Substitutions in a nanobody against a YlbF family regulator

The target was a YlbF family regulator from Bacillota.

Target sequence: MKKMTIIEKAHELGEMIKASKEMEALSLAEKVQQEDSDAQQLIADFNIKRLNLAREIQGGKISEEEAIKKNNEAFSEMVEKSESIKKYVEAKKQFDNLVNSVNNVINIYIMGEQQGCTHNCSTCGGCH

Starting nanobody, numbered sequentially like the target: QVQLQESGGGLVQAGGSLRLSCAASGRAFYLQDMGWYRQAPGKERELVATISILGSTFYADSVRGRFTIARDNAKNTVYLQMNSLNPEDTAVYYCNAQNDRYMYSLAGFYWGQGTQVTVSS

Every structure and outcome below was computed, and none rests on a binding measurement.

1. Gln32Asp/Thr50Leu on the binder sent predicted binding far below that of the starting design, which remained the running best. Gln32 in CDR1 had grazed target Lys92, whereas aspartate kept no steady contact despite its complementary charge. Thr50 in CDR2 had lain at the edge of target Gln34 and Gln40, and leucine only brushed Gln40. Binder Met103 also lost its packing against target Tyr88. Leucine cannot hydrogen-bond to glutamine side chains and may have suited this polar patch poorly, but either substitution could have caused the loss.

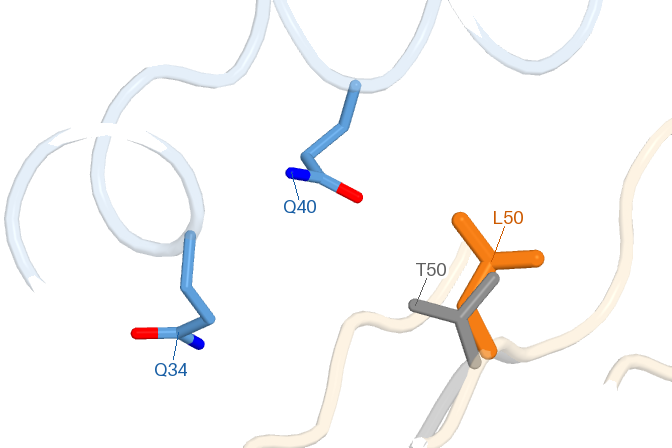
Thr50Leu beside target Gln34 and Gln40, with the old side chain gray, the new one orange and target residues blue. Throughout, dashed lines are the polar contacts of just the one model drawn; some don't hold up in repeat predictions, and the text doesn't count them.

2. Phe58Val/Met103Gln yielded a binder predicted to grip the target far less firmly than the running best. Phe58 in CDR2 had packed against target Ser37 and Gln40, while the smaller valine met Gln34 and Gln40. Met103 in CDR3 had lain against target Tyr88, Val89 and Lys92. Glutamine kept only Tyr88, although it added a hydrogen bond there. Elsewhere, binder Ser52 stopped packing against target Glu30, and binder Tyr37 began packing against target Asn47. Both substitutions removed nonpolar surface, which one hydrogen bond may not have repaid.

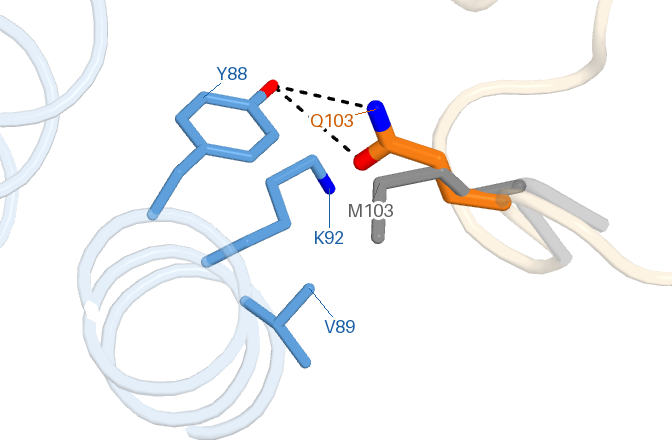
Met103Gln with target Tyr88, Val89 and Lys92.

3. Gln32Asp/Phe58Thr greatly weakened predicted binding. The mutant could not be placed on the target with confidence, so no new contacts could be read. The light touch of Gln32 on target Lys92 and the packing of Phe58 against target Ser37 and Gln40 were what had been at stake. Aspartate at 32 and a small side chain at 58 had each appeared in an earlier poor mutant, so both were suspect.

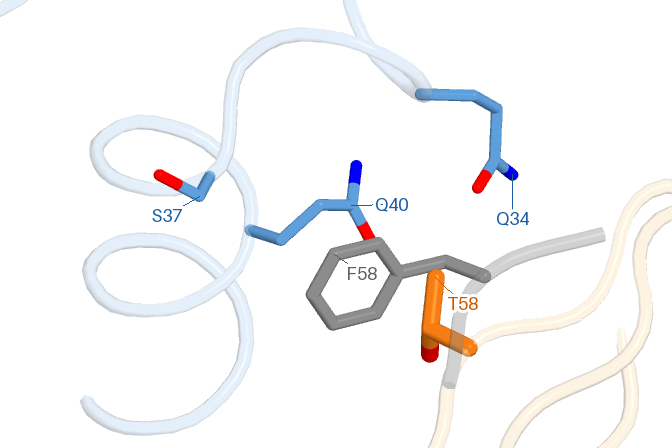
Phe58Thr with target Gln34, Ser37 and Gln40.

4. What Leu54Phe/Met103Pro did to predicted binding was strengthen it, and this mutant became the running best. Leu54 in CDR2 had packed against target Ser27 and Glu30. Phenylalanine kept both and reached Met23, a good nonpolar partner for an aromatic ring. Proline at 103 gave up methionine's packing but made a backbone hydrogen bond to target Arg50, while binder Gln98 lost its own bond to that arginine. Binder Asp100 was also no longer close to the like charge of target Asp96. Wider packing, a stiffer CDR3 or less repulsion could each have helped, and the two substitutions could not be credited separately.

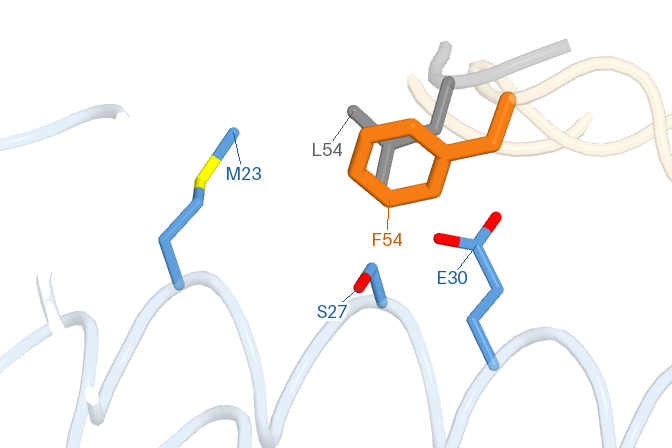
Leu54Phe with target Met23, Ser27 and Glu30.

5. According to the prediction, Phe58Tyr likely had little effect on binding, and it was not kept. Tyrosine preserved the ring's packing against target Ser37 and Gln40 and added Gln34, while binder Leu106 lost contact with target Ile68. The extra hydroxyl formed no hydrogen bond to the target, which suggested that the shared ring was the useful part.

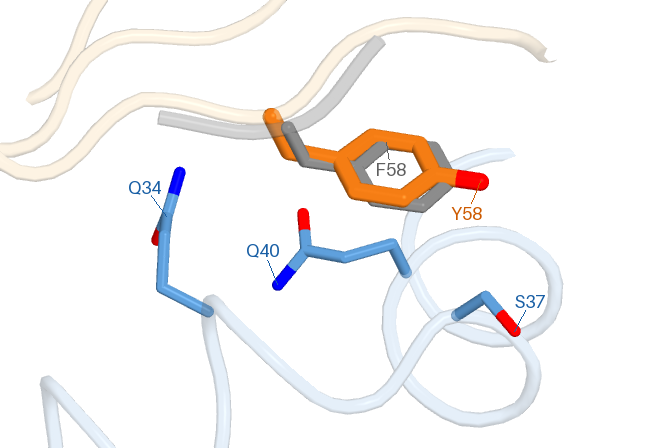
Phe58Tyr with target Gln34, Ser37 and Gln40.

6. For Ser52Thr, the predicted call was enhanced binding, and the substitution was carried forward. Ser52 in CDR2 had both hydrogen-bonded to and packed against target Glu30. Threonine did the same and also packed against Gln34. In CDR3, Gln98 gained hydrogen bonds to target Asn47 and Arg50, and Phe109 traded target Asn47 for Leu51. Here the gain belonged to a single substitution. Threonine keeps the hydroxyl that a carboxylate accepts, and its added methyl group probably filled space along the target helix.

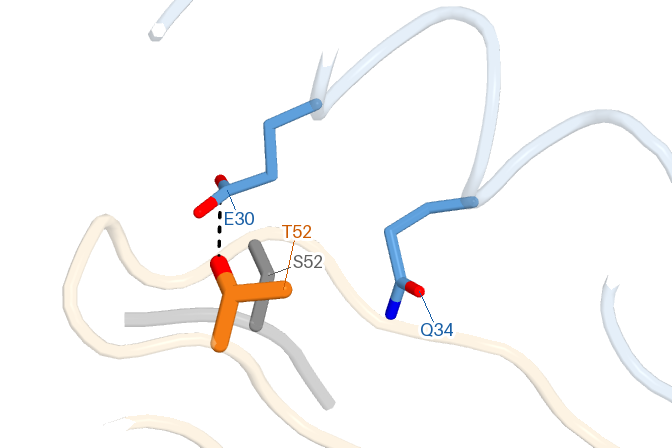
Ser52Thr with target Glu30 and Gln34.

7. Ser56Asn/Phe58Tyr/Phe109Ala on the binder raised predicted binding above the running best, and all three were carried forward. Ser56 in CDR2 had made a backbone hydrogen bond to target Gln34. Asparagine bonded to Glu30 instead and still packed against Gln34. Tyr58 again added Gln34 to the ring's contacts. Phe109 in CDR3 had packed against target Arg50 and Leu51, whereas alanine only grazed Arg50. Binder Arg45, Gln98 and Leu106 also lost contacts with target Leu51, Asn47 and Arg50, respectively. Since Phe58Tyr alone had been neutral, the bond from Asn56 or the reduced bulk at 109 seemed likelier sources of the gain, though neither was tested alone.

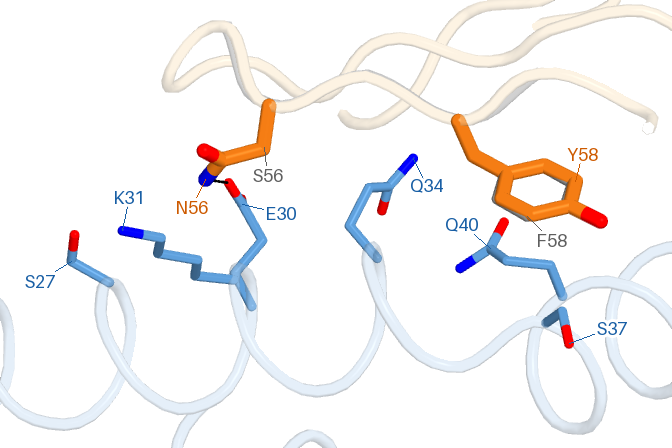
Phe58Tyr and Ser56Asn with target Ser27, Glu30, Lys31, Gln34, Ser37 and Gln40.

8. Thr50Ser/Tyr58Phe yielded a binder expected to grip the target about as firmly as the running best, which stayed in place. By now Thr50 was hydrogen-bonding to target Gln34 and Gln40, and serine kept both bonds. Phenylalanine at 58 covered target Gln34, Ser37 and Gln40 just as tyrosine had. A hydroxyl at 50 and a ring at 58 appeared to be sufficient.

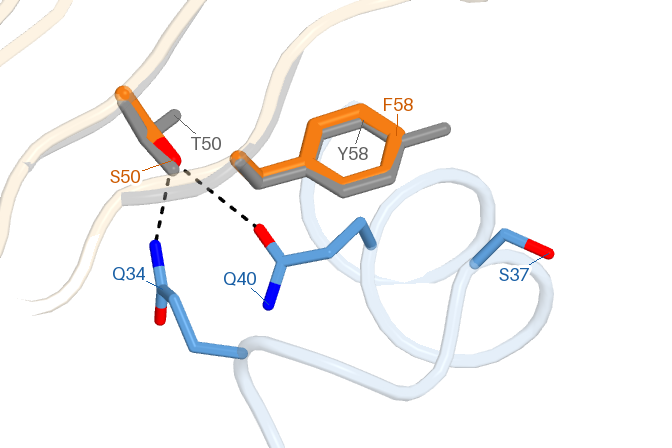
Tyr58Phe and Thr50Ser with target Gln34, Ser37 and Gln40.

9. Gln32Tyr/Gln98Val/Ser105Ala had no appreciable effect on predicted binding and was set aside. Gln32 had been hydrogen-bonded to target Tyr88, but tyrosine found no lasting partner. Valine at 98 lost glutamine's bond to target Arg50 and only brushed Asn47 and Arg50. Binder Thr50 also lost its bond to target Gln40. Alanine at 105 in CDR3 retained the bond to target Arg50, because that bond came from the backbone. The lost hydrogen bonds apparently contributed little, as often happens when water can replace a polar partner.

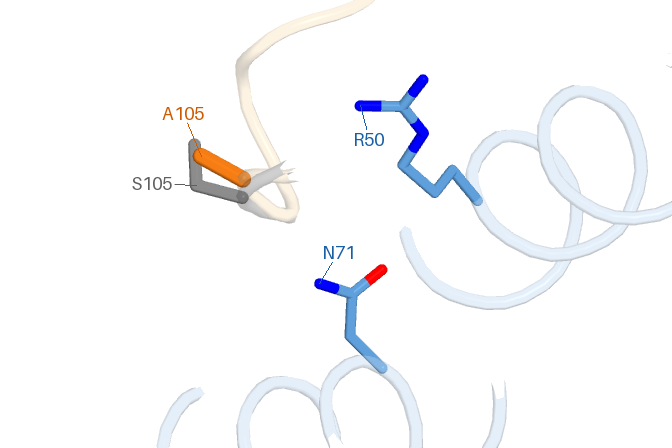
Ser105Ala with target Arg50 and Asn71.

10. What Asn56Tyr/Tyr104Phe did to predicted binding was leave it about as it was, so neither substitution was kept. Tyrosine at 56 exchanged the hydrogen bond to target Glu30 for one to Ser27 and packed along Glu30, Lys31 and Gln34. Tyr104 in CDR3 had sat among target Phe46, Phe75, Met78 and Val89, with its backbone bonded to Asn71. Phenylalanine kept all of this and added Tyr88, while binder Gln32 gained packing against target Lys92. The hydroxyl at 104 seemed dispensable in such nonpolar surroundings.

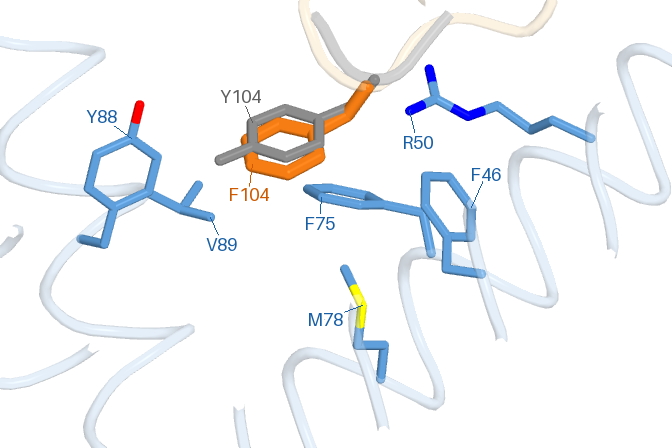
Tyr104Phe with target Phe46, Arg50, Phe75, Met78, Tyr88 and Val89.

11. As modelled, Pro103Thr/Ala109Leu likely made little difference to binding, and the running best stood. Threonine preserved proline's backbone hydrogen bond to target Arg50, so that bond did not require the proline ring. Leucine at 109 packed against target Asn47 and Arg50, where alanine had hardly reached. Binder Arg45 regained target Leu51, and binder Leu106 regained target Arg50 but lost Ile68. Extra packing near the arginine thus brought no net benefit in this pairing.

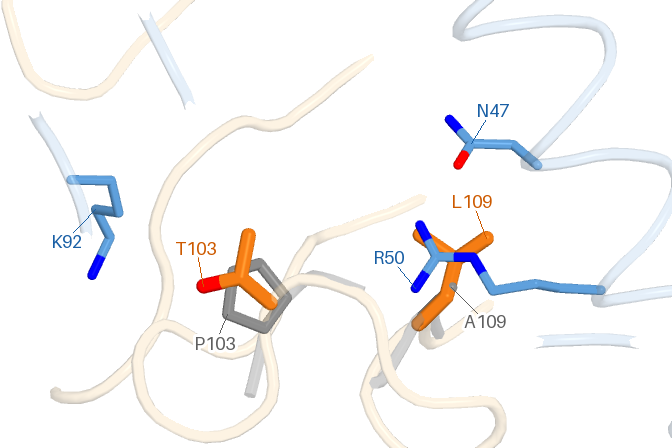
Ala109Leu and Pro103Thr with target Asn47, Arg50 and Lys92.

12. For Tyr58Gly/Asn96Val/Ser105Ala, the predicted call was sharply reduced binding. Glycine abandoned the ring's packing against target Gln34, Ser37 and Gln40, leaving a faint touch on Gln34. Asn96, at the base of CDR3, had skimmed target Asn47, and valine made no steady contact. Ala105 again kept the backbone bond to target Arg50, while framework Tyr37 of the binder lost target Ile48. Ser105Ala had already appeared in a neutral mutant. The missing ring was the leading suspect, given the earlier mutants with valine and threonine at 58, but Asn96Val could not be excluded.

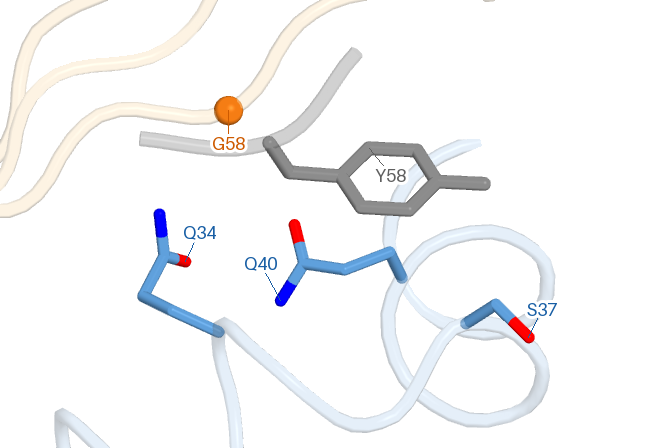
Tyr58Gly with target Gln34, Ser37 and Gln40.

13. Phe54Leu/Asn56Thr/Gln98Glu on the binder brought predicted binding down relative to the running best. The pose shifted. Leu54 kept phenylalanine's contacts with target Met23, Leu26 and Glu30, adding Ser27 and a backbone bond to Glu30. Thr56 still bonded to target Glu30 and packed more widely than asparagine. Glutamate at 98 lost the bond to target Arg50 rather than forming a salt bridge, and only skimmed Ile43 and Asn47.

Binder Leu31, Asp33 and Ile53 gained contacts, but CDR3 suffered. Asp100 and Pro103 lost their backbone bonds to target Lys92 and Arg50, and Tyr104 lost target Phe46. The gains around CDR1 and CDR2 apparently did not make up for a less well seated CDR3, though no single substitution could be blamed.

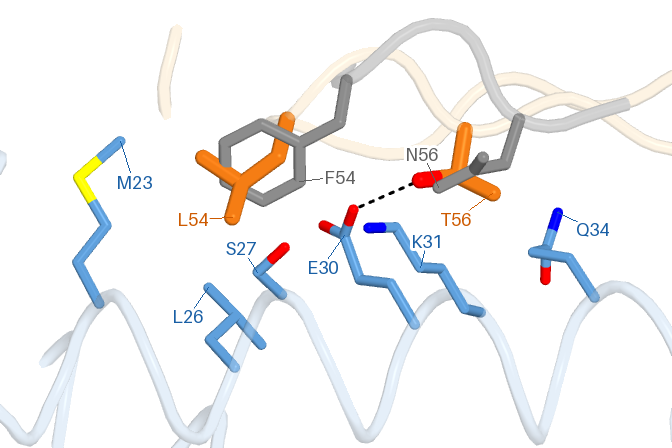
Phe54Leu and Asn56Thr with target Met23, Leu26, Ser27, Glu30, Lys31 and Gln34.

14. Tyr104Thr yielded a binder predicted to grip the target less firmly than the running best. Threonine lost the packing against target Phe46, Phe75, Met78 and Val89 and the backbone bond to Asn71, merely grazing Asn71 and Asn72. Binder Gln98 gained a bond to target Asn47, but Asp100 and Pro103 lost their backbone bonds to the target and Leu106 lost target Ile68. A small polar side chain cannot fill a broad hydrophobic pocket, and the ring had probably anchored the surrounding loop as well.

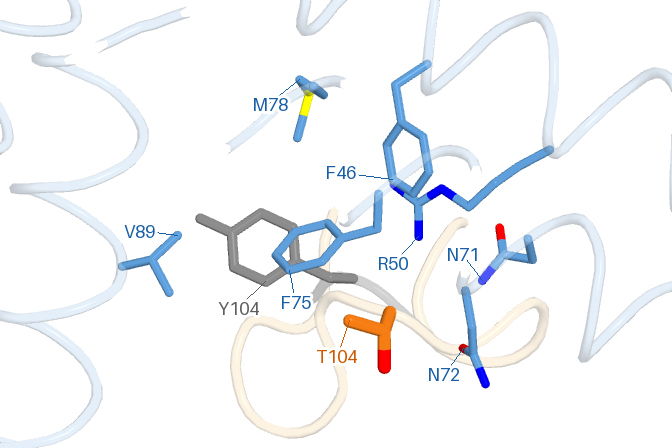
Tyr104Thr with target Phe46, Arg50, Asn71, Asn72, Phe75, Met78 and Val89.

15. Tyr104Trp/Leu106Trp/Ala109Val left predicted binding essentially unchanged and was not adopted. Trp104 kept target Phe46, Phe75, Val89 and the backbone bond to Asn71, exchanging Met78 for Tyr88 and Lys92. Leu106 in CDR3 had packed against target Leu53, Ala67, Ile68 and Asn71, and tryptophan swapped Leu53 for Ile57 and Glu64. Val109 packed against target Arg50, binder Gln98 lost its bond to that residue, and binder Arg45 regained target Leu51. Both hydrophobic sites seemed to have room for a larger ring without rewarding it.

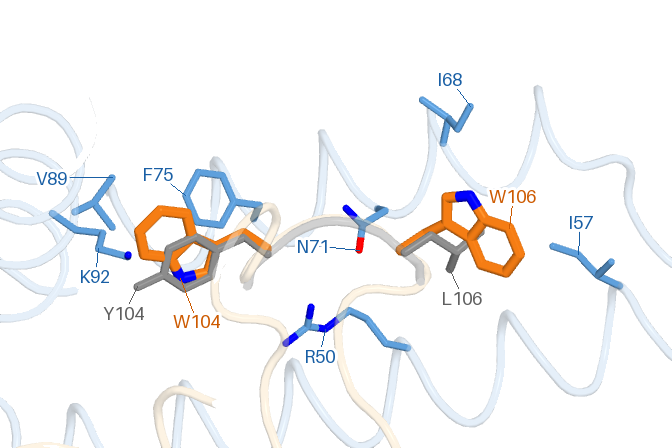
Tyr104Trp and Leu106Trp with target Arg50, Ile57, Ile68, Asn71, Phe75, Val89 and Lys92.

16. What Gly108Phe did to predicted binding was weaken it greatly. Gly108 in CDR3 had been in slight contact with target Arg50, and phenylalanine found no stable place on the target. Binder Arg101 gained a hydrogen bond to target Asn100, binder Leu106 gained packing against target Arg50, and binder Thr50 lost its bond to target Gln40. These modest changes did not explain so large a drop. The loop may have needed a backbone shape that glycine readily adopts, or lacked room for a ring.

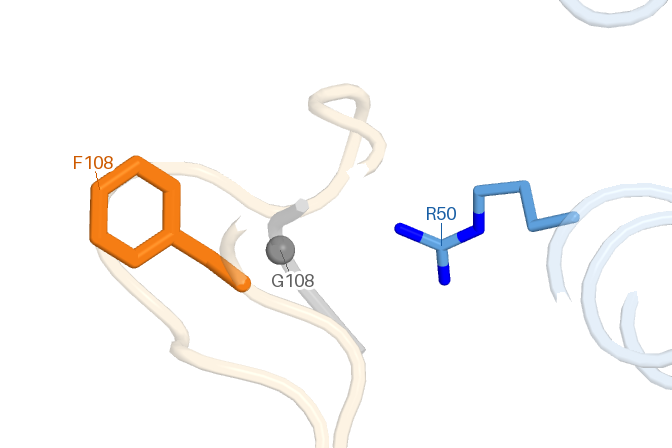
Gly108Phe with target Arg50.

17. On the prediction, Ile51Leu/Asn56Lys likely diminished binding severely. No reliable pose emerged to compare with the light contact of Ile51 on target Gln34, or with the bond from Asn56 to target Glu30. Lysine might have paired with Glu30, but it might equally have been repelled by target Lys31. Leucine at 51, a position that usually faces the nanobody core, might have disturbed CDR2. The cause remained unresolved.

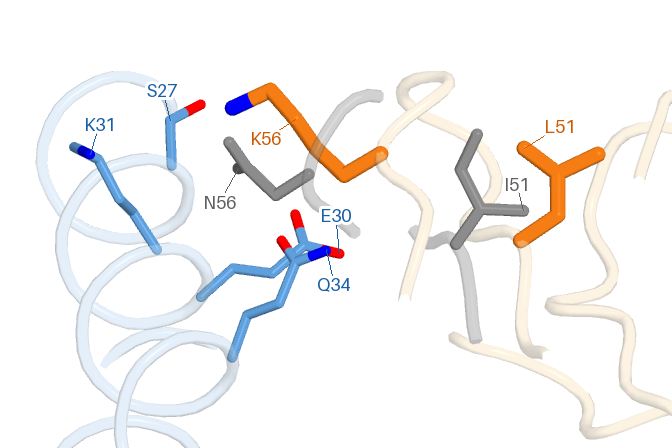
Asn56Lys and Ile51Leu with target Ser27, Glu30, Lys31 and Gln34.

The best design overall was mutant 7, which carried Ser52Thr/Leu54Phe/Ser56Asn/Phe58Tyr/Met103Pro/Phe109Ala. It was predicted to bind far better than the starting nanobody, and its interface was modelled with confidence.

Final sequence: QVQLQESGGGLVQAGGSLRLSCAASGRAFYLQDMGWYRQAPGKERELVATITIFGNTYYADSVRGRFTIARDNAKNTVYLQMNSLNPEDTAVYYCNAQNDRYPYSLAGAYWGQGTQVTVSS

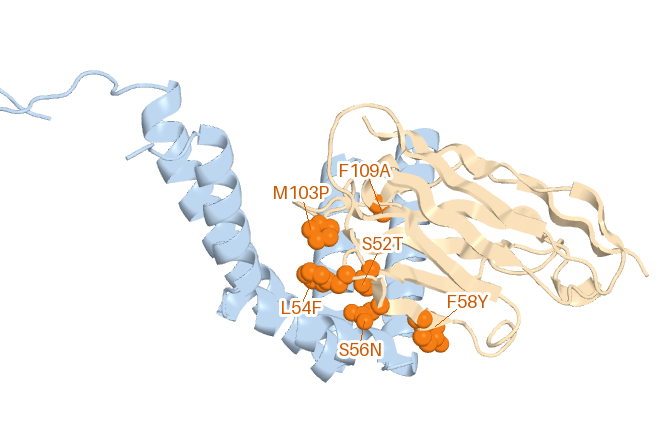
The whole final complex, with the target pale blue, the binder pale orange and the side chains that differ from the start as orange spheres.

The predictions favored a binder that held this helical target with both CDR3 and CDR2. In CDR3, position 104 needed a large side chain in the pocket formed by target Phe46, Phe75, Met78 and Val89, and tyrosine, phenylalanine and tryptophan all served. Position 106 placed leucine or tryptophan against target Ala67 and Ile68. Backbone hydrogen bonds from 103 and 105 to target Arg50, and from 104 to target Asn71, accompanied this packing. Position 109 accepted alanine, valine or leucine.

In CDR2, the predictions favored threonine over serine at 52, bonded to target Glu30, and an aromatic ring at 58 across target Gln34, Ser37 and Gln40. The best design also had a small hydroxyl residue at 50, phenylalanine at 54 against target Met23 and Leu26, and asparagine at 56, although their separate contributions were not established. Between the two sites, binder framework residues Tyr37, Leu47 and Trp111 covered the target helix from Gln40 to Leu51.

The clearest things to avoid, each predicted to weaken binding on its own, were threonine in place of the ring at 104 and phenylalanine in place of Gly108. Small side chains at 58 and aspartate at 32 appeared only in mutants with much weaker predicted binding, though always alongside other substitutions. Added contacts were a poor guide by themselves, and preserving the aromatic anchors and the seating of CDR3 appeared to matter more.